# Editing an antibody against an Algoriphagus cupin domain-containing protein

The target was a cupin domain-containing protein from Algoriphagus: MHLNSNFTENKPLQTKKLFSPTEGSVITIKLEANAEMKEHTTKTPALLLGIVGEVVFENEKGIKEIICQGDYIEIEPDVKHWLLAKTDSNLILIK

The starting antibody Fv, with its heavy chain (HC) and light chain (LC) each numbered sequentially, was: VH: EVQLVQSGAEVKKPGSSVKVSCKASGGDFSDYYINWVRQAPGQGLEWMGGIRVKYGTTNYAQKFQGRVTITADESTSTAYMELSSLRSEDTAVYFCAREDGPLILNFDIWGQGTMVTVSS VL: QSVLTQPPSASGTPGLRVTISCSGSSSNIGRYTVNWYQHLPGTAPKLLIHSNNKRPSGVPDRFSGSKSGTSASLAISGLQSEDEADYYCAALINSRADLVFGGGTKLTVL

Here is the predicted structure of the unmutated complex.
Amino acid sequence: MHLNSNFTENKPLQTKKLFSPTEGSVITIKLEANAEMKEHTTKTPALLLGIVGEVVFENEKGIKEIICQGDYIEIEPDVKHWLLAKTDSNLILIK
Amino acid sequence: EVQLVQSGAEVKKPGSSVKVSCKASGGDFSDYYINWVRQAPGQGLEWMGGIRVKYGTTNYAQKFQGRVTITADESTSTAYMELSSLRSEDTAVYFCAREDGPLILNFDIWGQGTMVTVSS
Amino acid sequence: QSVLTQPPSASGTPGLRVTISCSGSSSNIGRYTVNWYQHLPGTAPKLLIHSNNKRPSGVPDRFSGSKSGTSASLAISGLQSEDEADYYCAALINSRADLVFGGGTKLTVL
């Protein structure tokens, strides 16, 4: 989902709560082209936000989403997932 | 060293189904993503869908959603594509292809193609 | 009709340079990388370019790819008779990883 999809009005300022973290951590992720973050799980819900590049998010339940600049996905706890970067990429993980 | 070998040509009646096989050799089949691409006579290439073998998880092109089923059998290192409710416009060469790693639809290894003819 | 538009044909002279265009939109080429495939009649397609401008091992450096805005281009320098083939661009069209090929360009070497 893209950040802009949260806003439907034509106003100069709009806000929406995107995610309520349970651990209070914000983690930066750097992936070089063709690099992967291998299969793992999280204990708590997390939000993954794309900043630069093109990254494939996939999980064992069949979710396959492409994360580019301004895209995000919520990560389901206890479900195996992995990342693979097609290009040099930067992401933020909030949990 | 990785090779994909497909089943032979088929002739089918409209309204029936076809199941094309794609047998892999070399490498570790459970690590593969296998995709299916077709080409009708005089037409371009068309992506149909793919499977991650390890989890059996599939992704289908919207056009084929509901008519295509892609499966894999790890014991025989073989992927399958089944297309149902066949029509004459489904006449095409069907290719299987491996994604280069768990990646973004980069098809580096291809099968030889399987001709499927749908005629009455 | 593909959402990725290619000229249906192109021609070039041996030894010279030819380009093949691929036009899309902000929702596909403007967001996602472009691949190029070569398809010789009677064979399987072959990956020429991935990630806009990267060549897989075994692809000659006379093949190059580029992308600007919502358009991509394949260039072939030092054109040879064996380059006569069909050429397809390909890109994702949404975040669900739906792939589309362009309509294809038949290249003739004169």

Nothing was measured in a lab; all structures and effects on binding are computed predictions.

## The HC loops and their LC neighbors

The first design paired HC Y55→M with LC A97→M and was a poorer predicted binder than the start. HC M55 still lay against target W82 but lost the tyrosine's hydrogen bond to target E39, and HC R52 switched its salt bridge from target E39 to E58. LC M97 reached further, to target V56 and E65, apparently without compensating. The start remained the baseline, the best design so far, on which new edits were made.

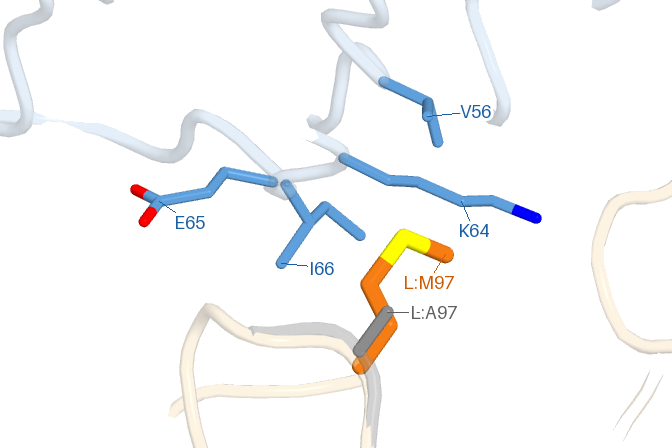
LC A97→M, with the old side chain in gray, the new one in orange, and target V56, K64, E65 and I66 in blue. In every panel, a dashed line is a polar contact in that particular model; the text follows the consensus of the predictions, so the two can differ.

With HC Y55→H, HC L103→Y, HC N106→K and LC R96→H together, predicted affinity decreased sharply. The antibody could not be placed reliably on the target, so there were no new contacts to explain the drop.

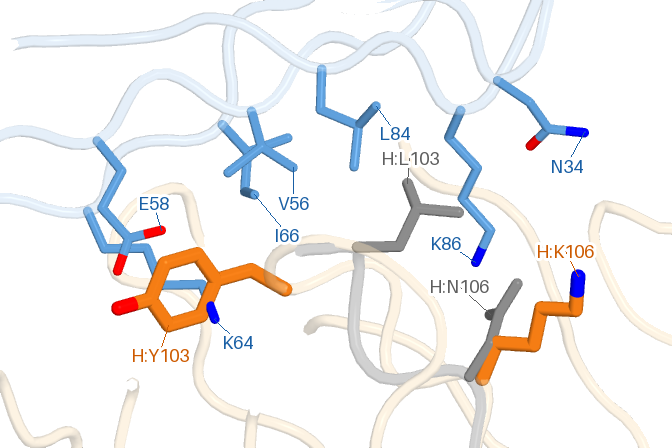
HC L103→Y and N106→K, laid onto the earlier design's pose near target N34, V56, L84 and K86.

HC G101→K with HC I104→P gave a better predicted binder, which became the baseline. The glycine had made no lasting contact, whereas the lysine formed a salt bridge with target E36. The proline kept the isoleucine's contact with target V56 and added K86, while LC R31 gained a hydrogen bond to the backbone of target Q69. The new charge pair, a stiffer loop or both may have helped.

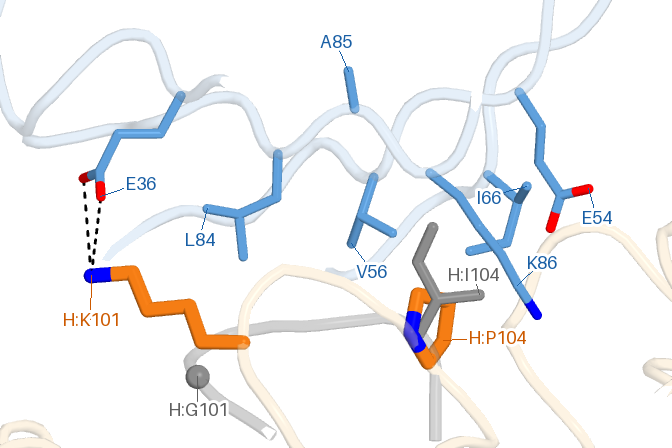
HC I104→P and G101→K with target E36, V56, L84 and K86.

HC N59→P was disfavored by the calculation. Both residues only grazed target K64, but HC Y33 lost its hydrogen bond and packing with target E58. Proline restricts the backbone and lacks an amide hydrogen, so it may have distorted its surroundings.

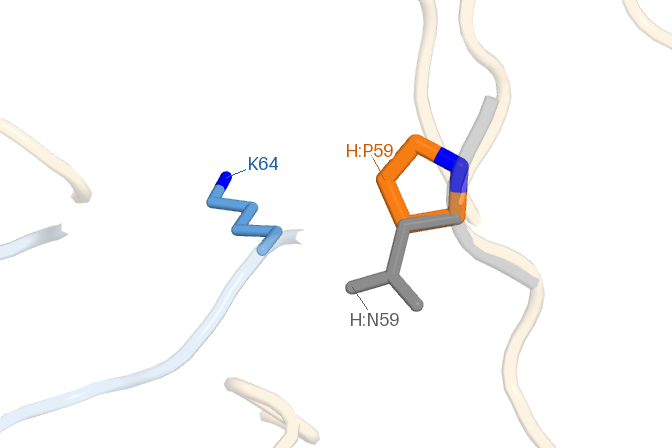
HC N59→P beside target K64.

A design with LC Y32→F and S95→L was expected to be a much weaker binder. The phenylalanine preserved the packing against target E54, I66 and C68. The leucine kept the backbone hydrogen bond to target I66 but lost the serine's bond to target E65, and LC T33 lost one to target E54. The missing polar contacts may have outweighed the leucine's added packing.

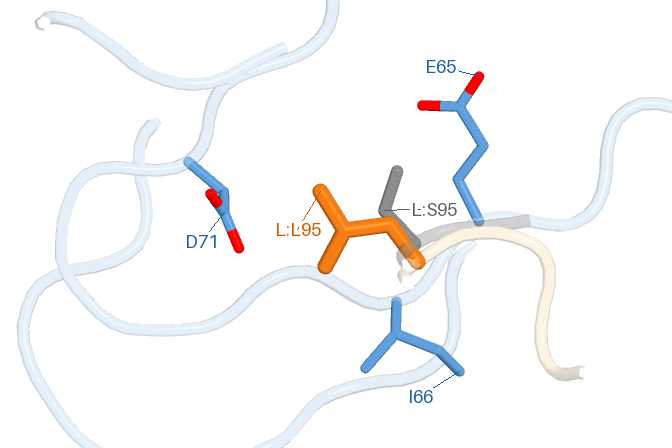
LC S95→L with target E65, I66 and D71.

Next came HC T58→A, P102→S, L103→N and N106→D, and predicted affinity increased. HC D106 formed a salt bridge with target K86, where the asparagine had had no stable partner. HC A58 stayed clear of the target, HC S102 and N103 only brushed target N34, and HC L105 settled against target V56. The salt bridge is a plausible cause, though it was never tested alone. HC Y33 let go of target E58 here too, suggesting that this contact was dispensable. All four edits entered the baseline.

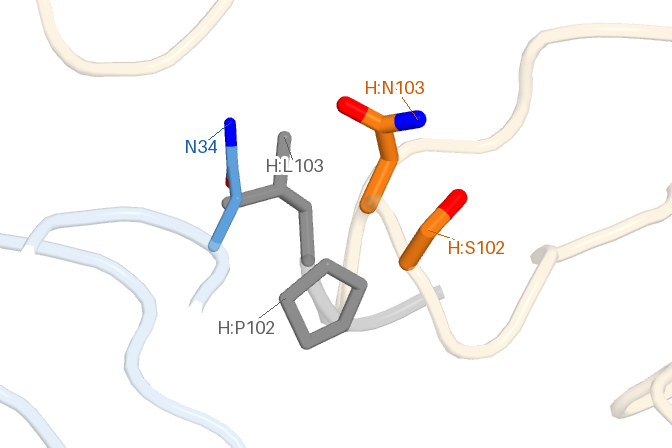
HC P102→S and L103→N near target N34, with the old binder laid onto the new pose.

## Around the first LC loop

LC R31→N left predicted affinity about the same and was not kept. The arginine's salt bridge to target D71 and hydrogen bond to the Q69 backbone disappeared, while HC N59 picked up contacts with target G62 and K64. Either those compensated or the arginine had contributed little.

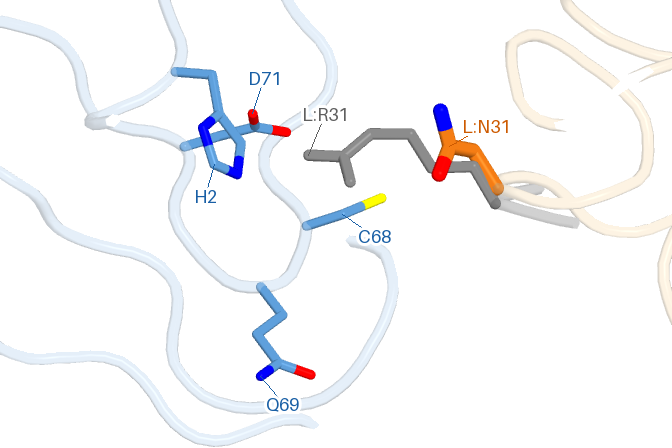
LC R31→N with target H2, C68, Q69 and D71.

Combining LC R31→Y with LC N35→S produced a poorer predicted binder. The tyrosine held on to target C68 and Q69 and replaced the salt bridge to D71 with a hydrogen bond. The serine gave up a faint contact with target K86. Since losing that salt bridge had just been tolerated, the contacts offered no clear explanation.

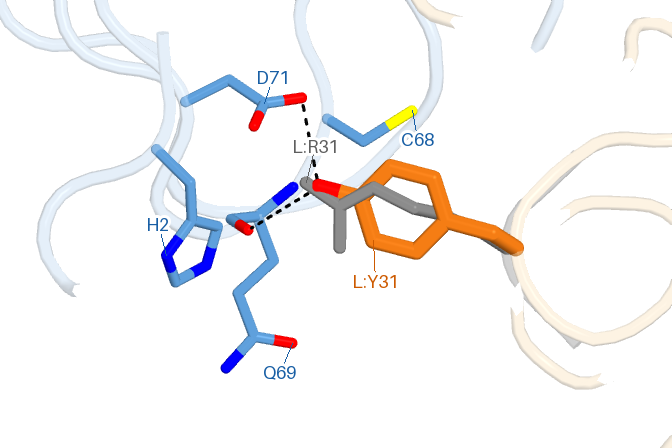
LC R31→Y with target H2, C68, Q69 and D71.

LC Y32→H together with LC S51→R was disfavored by the calculation. The histidine gained a hydrogen bond to target E54 but left C68. The arginine bonded to target N34 and lay against K86, perhaps an uncomfortable place for another positive charge. The salt bridge from HC K101 to target E36 also broke.

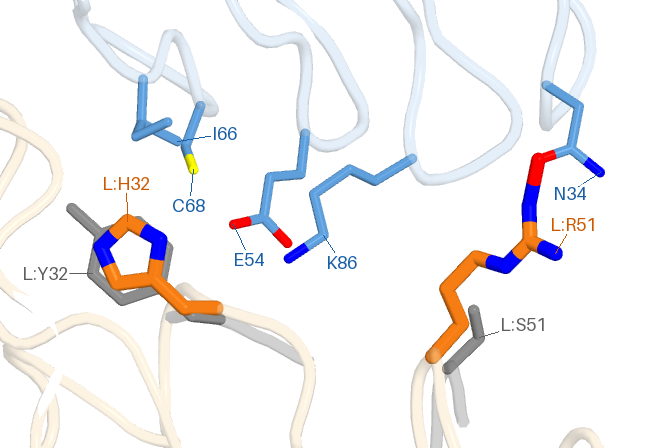
LC Y32→H and S51→R with target N34, E54, I66, C68 and K86.

## The second and third HC loops

After HC P104→D, predicted affinity decreased steeply. In the baseline, the proline now rested on target L84 and made a backbone hydrogen bond to K86. Aspartate did the same, but HC K101 parted from target E36 and HC L105 from target V56. Proline may have held the loop in a shape that served those neighbors, and a carboxylate probably suited this nonpolar patch poorly.

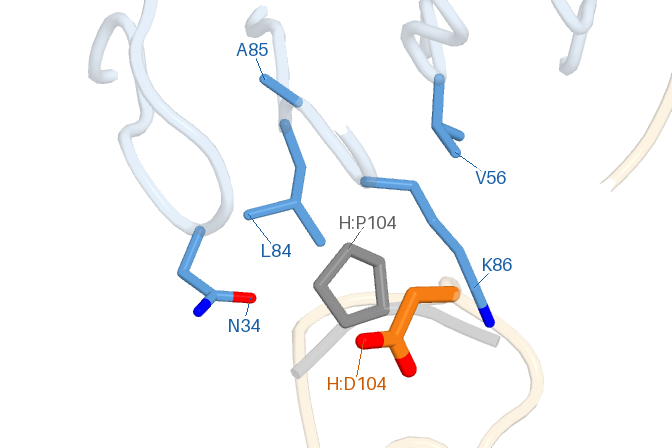
HC P104→D with target N34, V56, L84, A85 and K86.

The HC Y55→E design was expected to be a weaker binder. Contact with target W82 survived, but where the tyrosine had hydrogen-bonded to target E39, the glutamate brought a like charge. Repulsion probably added to the cost of losing that bond and the aromatic ring.

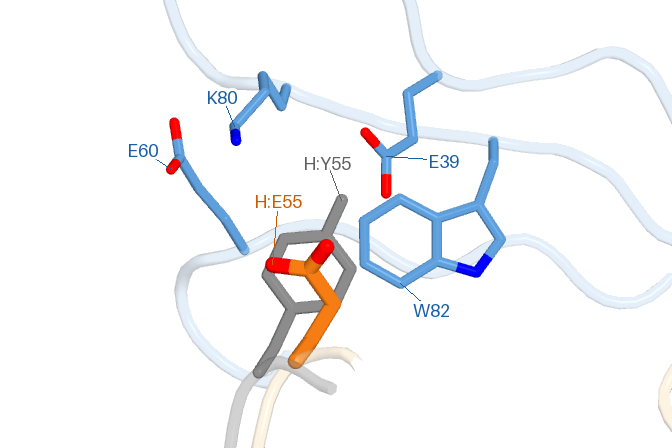
HC Y55→E with target E39, E60, K80 and W82.

HC Y55→V plus HC P104→W made a far poorer predicted binder. The short valine lost the bond to target E39 and scarcely reached E60 or W82. The tryptophan spread across target E54, V55, V56, I66, L84 and K86, yet HC K101 and L105 again lost their hold on target E36 and V56. Broader contact from a bulky residue seemed to come at its neighbors' expense.

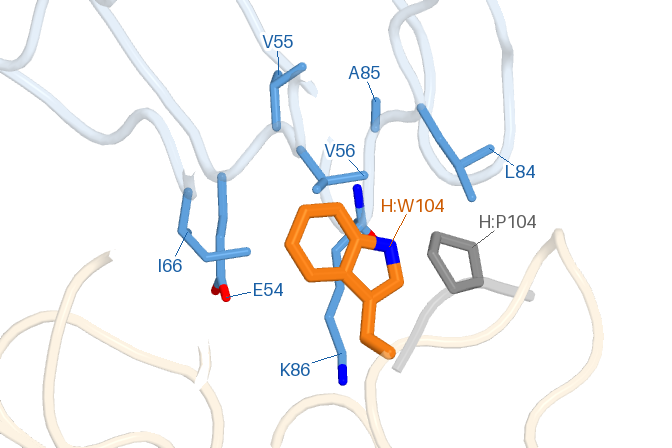
HC P104→W with target E54, V55, V56, I66, L84 and K86.

The combination of HC R52→K, HC Y55→F, HC P104→R and LC R31→Y was strongly disfavored by the calculation. HC K52 preserved a salt bridge to target E58, but HC F55 lacked the hydroxyl to bond with target E39. HC R104 lost the proline's contacts and merely skimmed target K86, while LC Y31 again traded a salt bridge with target D71 for a hydrogen bond. HC K101 also separated from target E36. No single edit could be blamed.

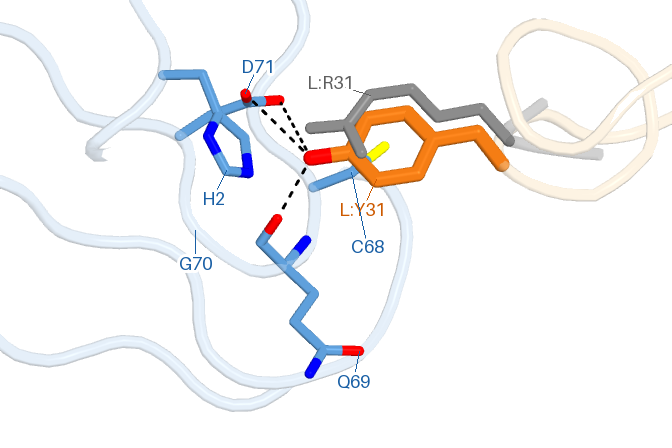
LC R31→Y with target H2, C68, Q69, G70 and D71.

With HC T57→I, HC N103→L, HC L105→F and LC T33→S, the antibody was expected to be a much weaker binder. HC I57 added contact with target K61, HC L103 found no steady partner, and LC S33 retained the hydrogen bonds to target E54. HC F105 kept target I66 but exchanged V56 for K64, and the bridge from HC K101 to target E36 was lost. A disturbed third HC loop is one possible reading.

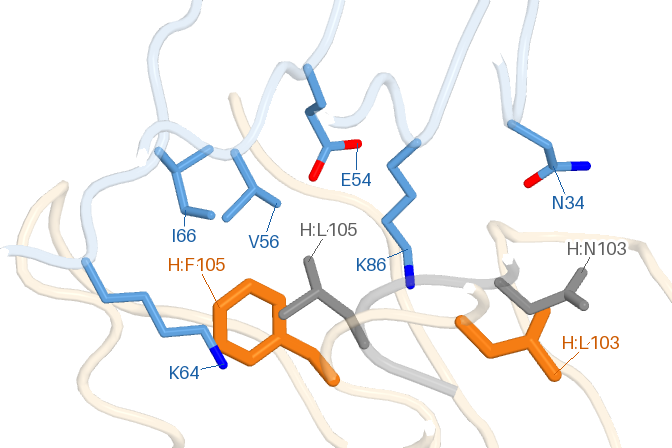
HC L105→F and N103→L with target N34, V56, K64 and I66.

## The third LC loop and the LC framework

When HC S102→A was paired with LC A97→W, predicted affinity decreased. HC position 102 remained marginal to the interface. The tryptophan lay on target V56 and K64, where alanine had touched K64 and I66. Meanwhile HC L105 lost target V56, and LC S95 lost its bond to target E65. Like the earlier methionine, tryptophan may have been too large here, though neither was tried alone.

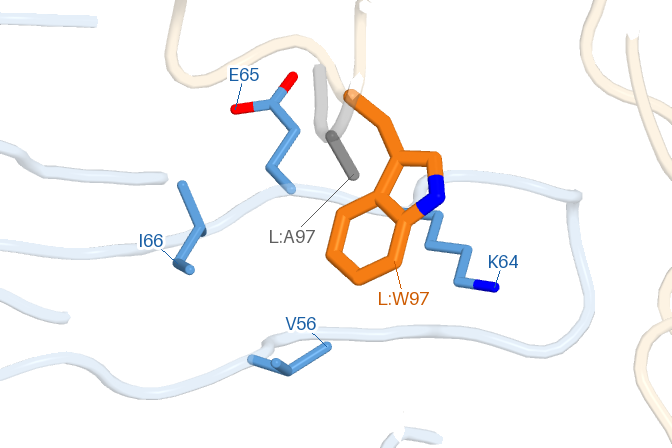
LC A97→W with target V56, K64, E65 and I66.

HC R52→Q and LC S95→N yielded a poorer predicted binder. Neutral glutamine gave up the salt bridge to target E58, and asparagine kept the backbone bond to target I66 but not the serine's bond to E65. Either loss could have mattered, as could another break between HC K101 and target E36.

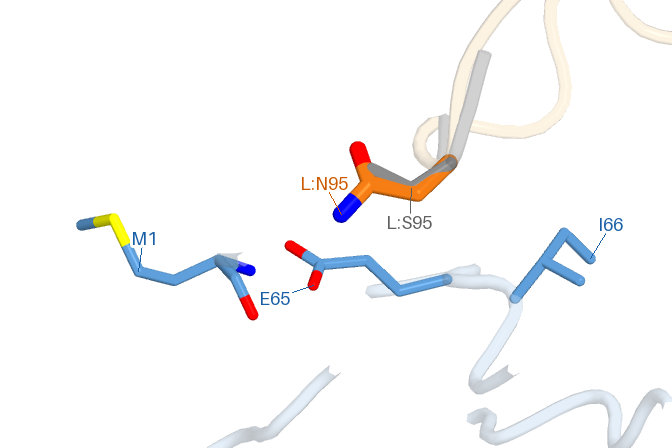
LC S95→N with target M1, E65 and I66.

LC N94→Y was neither favored nor disfavored by the calculation, so the baseline stood. The asparagine had hardly touched target I66, while the tyrosine reached the backbone of target H2 with a hydrogen bond. LC S95, however, lost its bonds to target E65 and I66, possibly cancelling the gain.

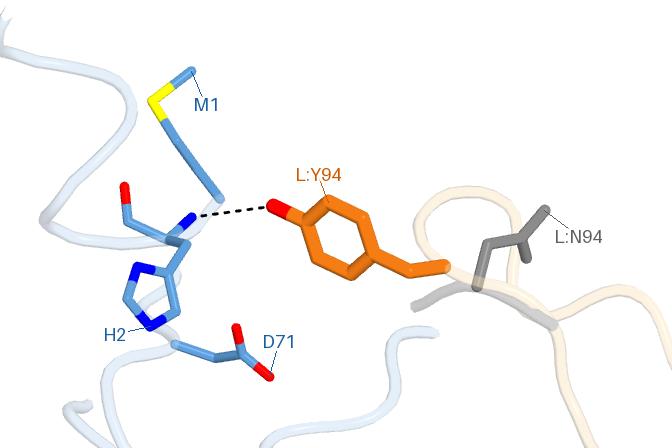
LC N94→Y with target M1, H2 and D71.

With the framework edit LC H50→E, predicted affinity increased, and the edit was kept. The histidine had only brushed target K86, but glutamate formed a salt bridge with it, and no other contacts shifted. That lysine was already paired with HC D106 and apparently welcomed more negative charge nearby.

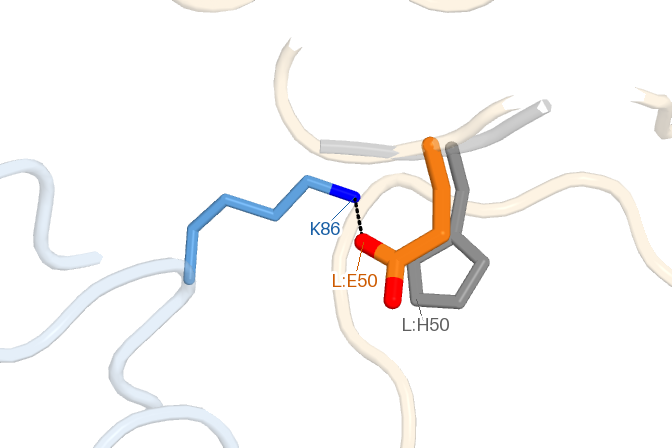
LC H50→E beside target K86.

## The whole interface

That last design was the best overall and was expected to be a much stronger binder than the start. It carried HC T58→A, G101→K, P102→S, L103→N, I104→P and N106→D, plus LC H50→E, and its interface was modelled with confidence.

Its sequence was: VH: EVQLVQSGAEVKKPGSSVKVSCKASGGDFSDYYINWVRQAPGQGLEWMGGIRVKYGTANYAQKFQGRVTITADESTSTAYMELSSLRSEDTAVYFCAREDKSNPLDFDIWGQGTMVTVSS VL: QSVLTQPPSASGTPGLRVTISCSGSSSNIGRYTVNWYQHLPGTAPKLLIESNNKRPSGVPDRFSGSKSGTSASLAISGLQSEDEADYYCAALINSRADLVFGGGTKLTVL

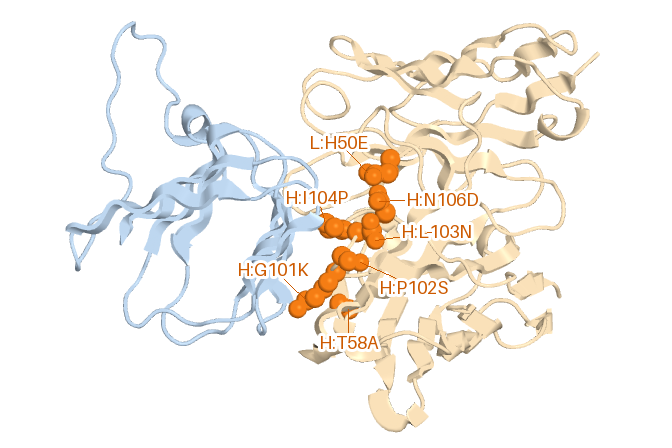
The final complex, with the target in pale blue, the binder in pale orange and side chains that differ from the start as orange spheres.

Against this target, the predictions favored complementary charges at positions that had been making little contact. Every improved design added a salt bridge: lysine at HC 101 for target E36, and acidic residues at HC 106 and LC 50 for target K86. Only the LC edit was isolated. HC R52, K54 and E99 supplied further partners for target E58, E39 and K64, respectively.

Over the nonpolar strand residues V56, I66 and L84 of the target, the calculation preferred modest side chains: proline at HC 104, leucine at HC 105 and alanine at LC 97. It also favored keeping HC Y55, whose ring met target W82 while its hydroxyl reached E39, and LC Y32, which lay across target E54, I66 and C68. Serine was preferred at LC 95, although its replacements always came with other edits. LC 31 tolerated asparagine, and LC 94 tolerated tyrosine.

The predictions argued against an acid beside target E39, charge or bulk at HC 104, and proline at HC 59. They also gave little support to enlarging side chains over the nonpolar patch, where the added packing repeatedly came with lost contacts elsewhere.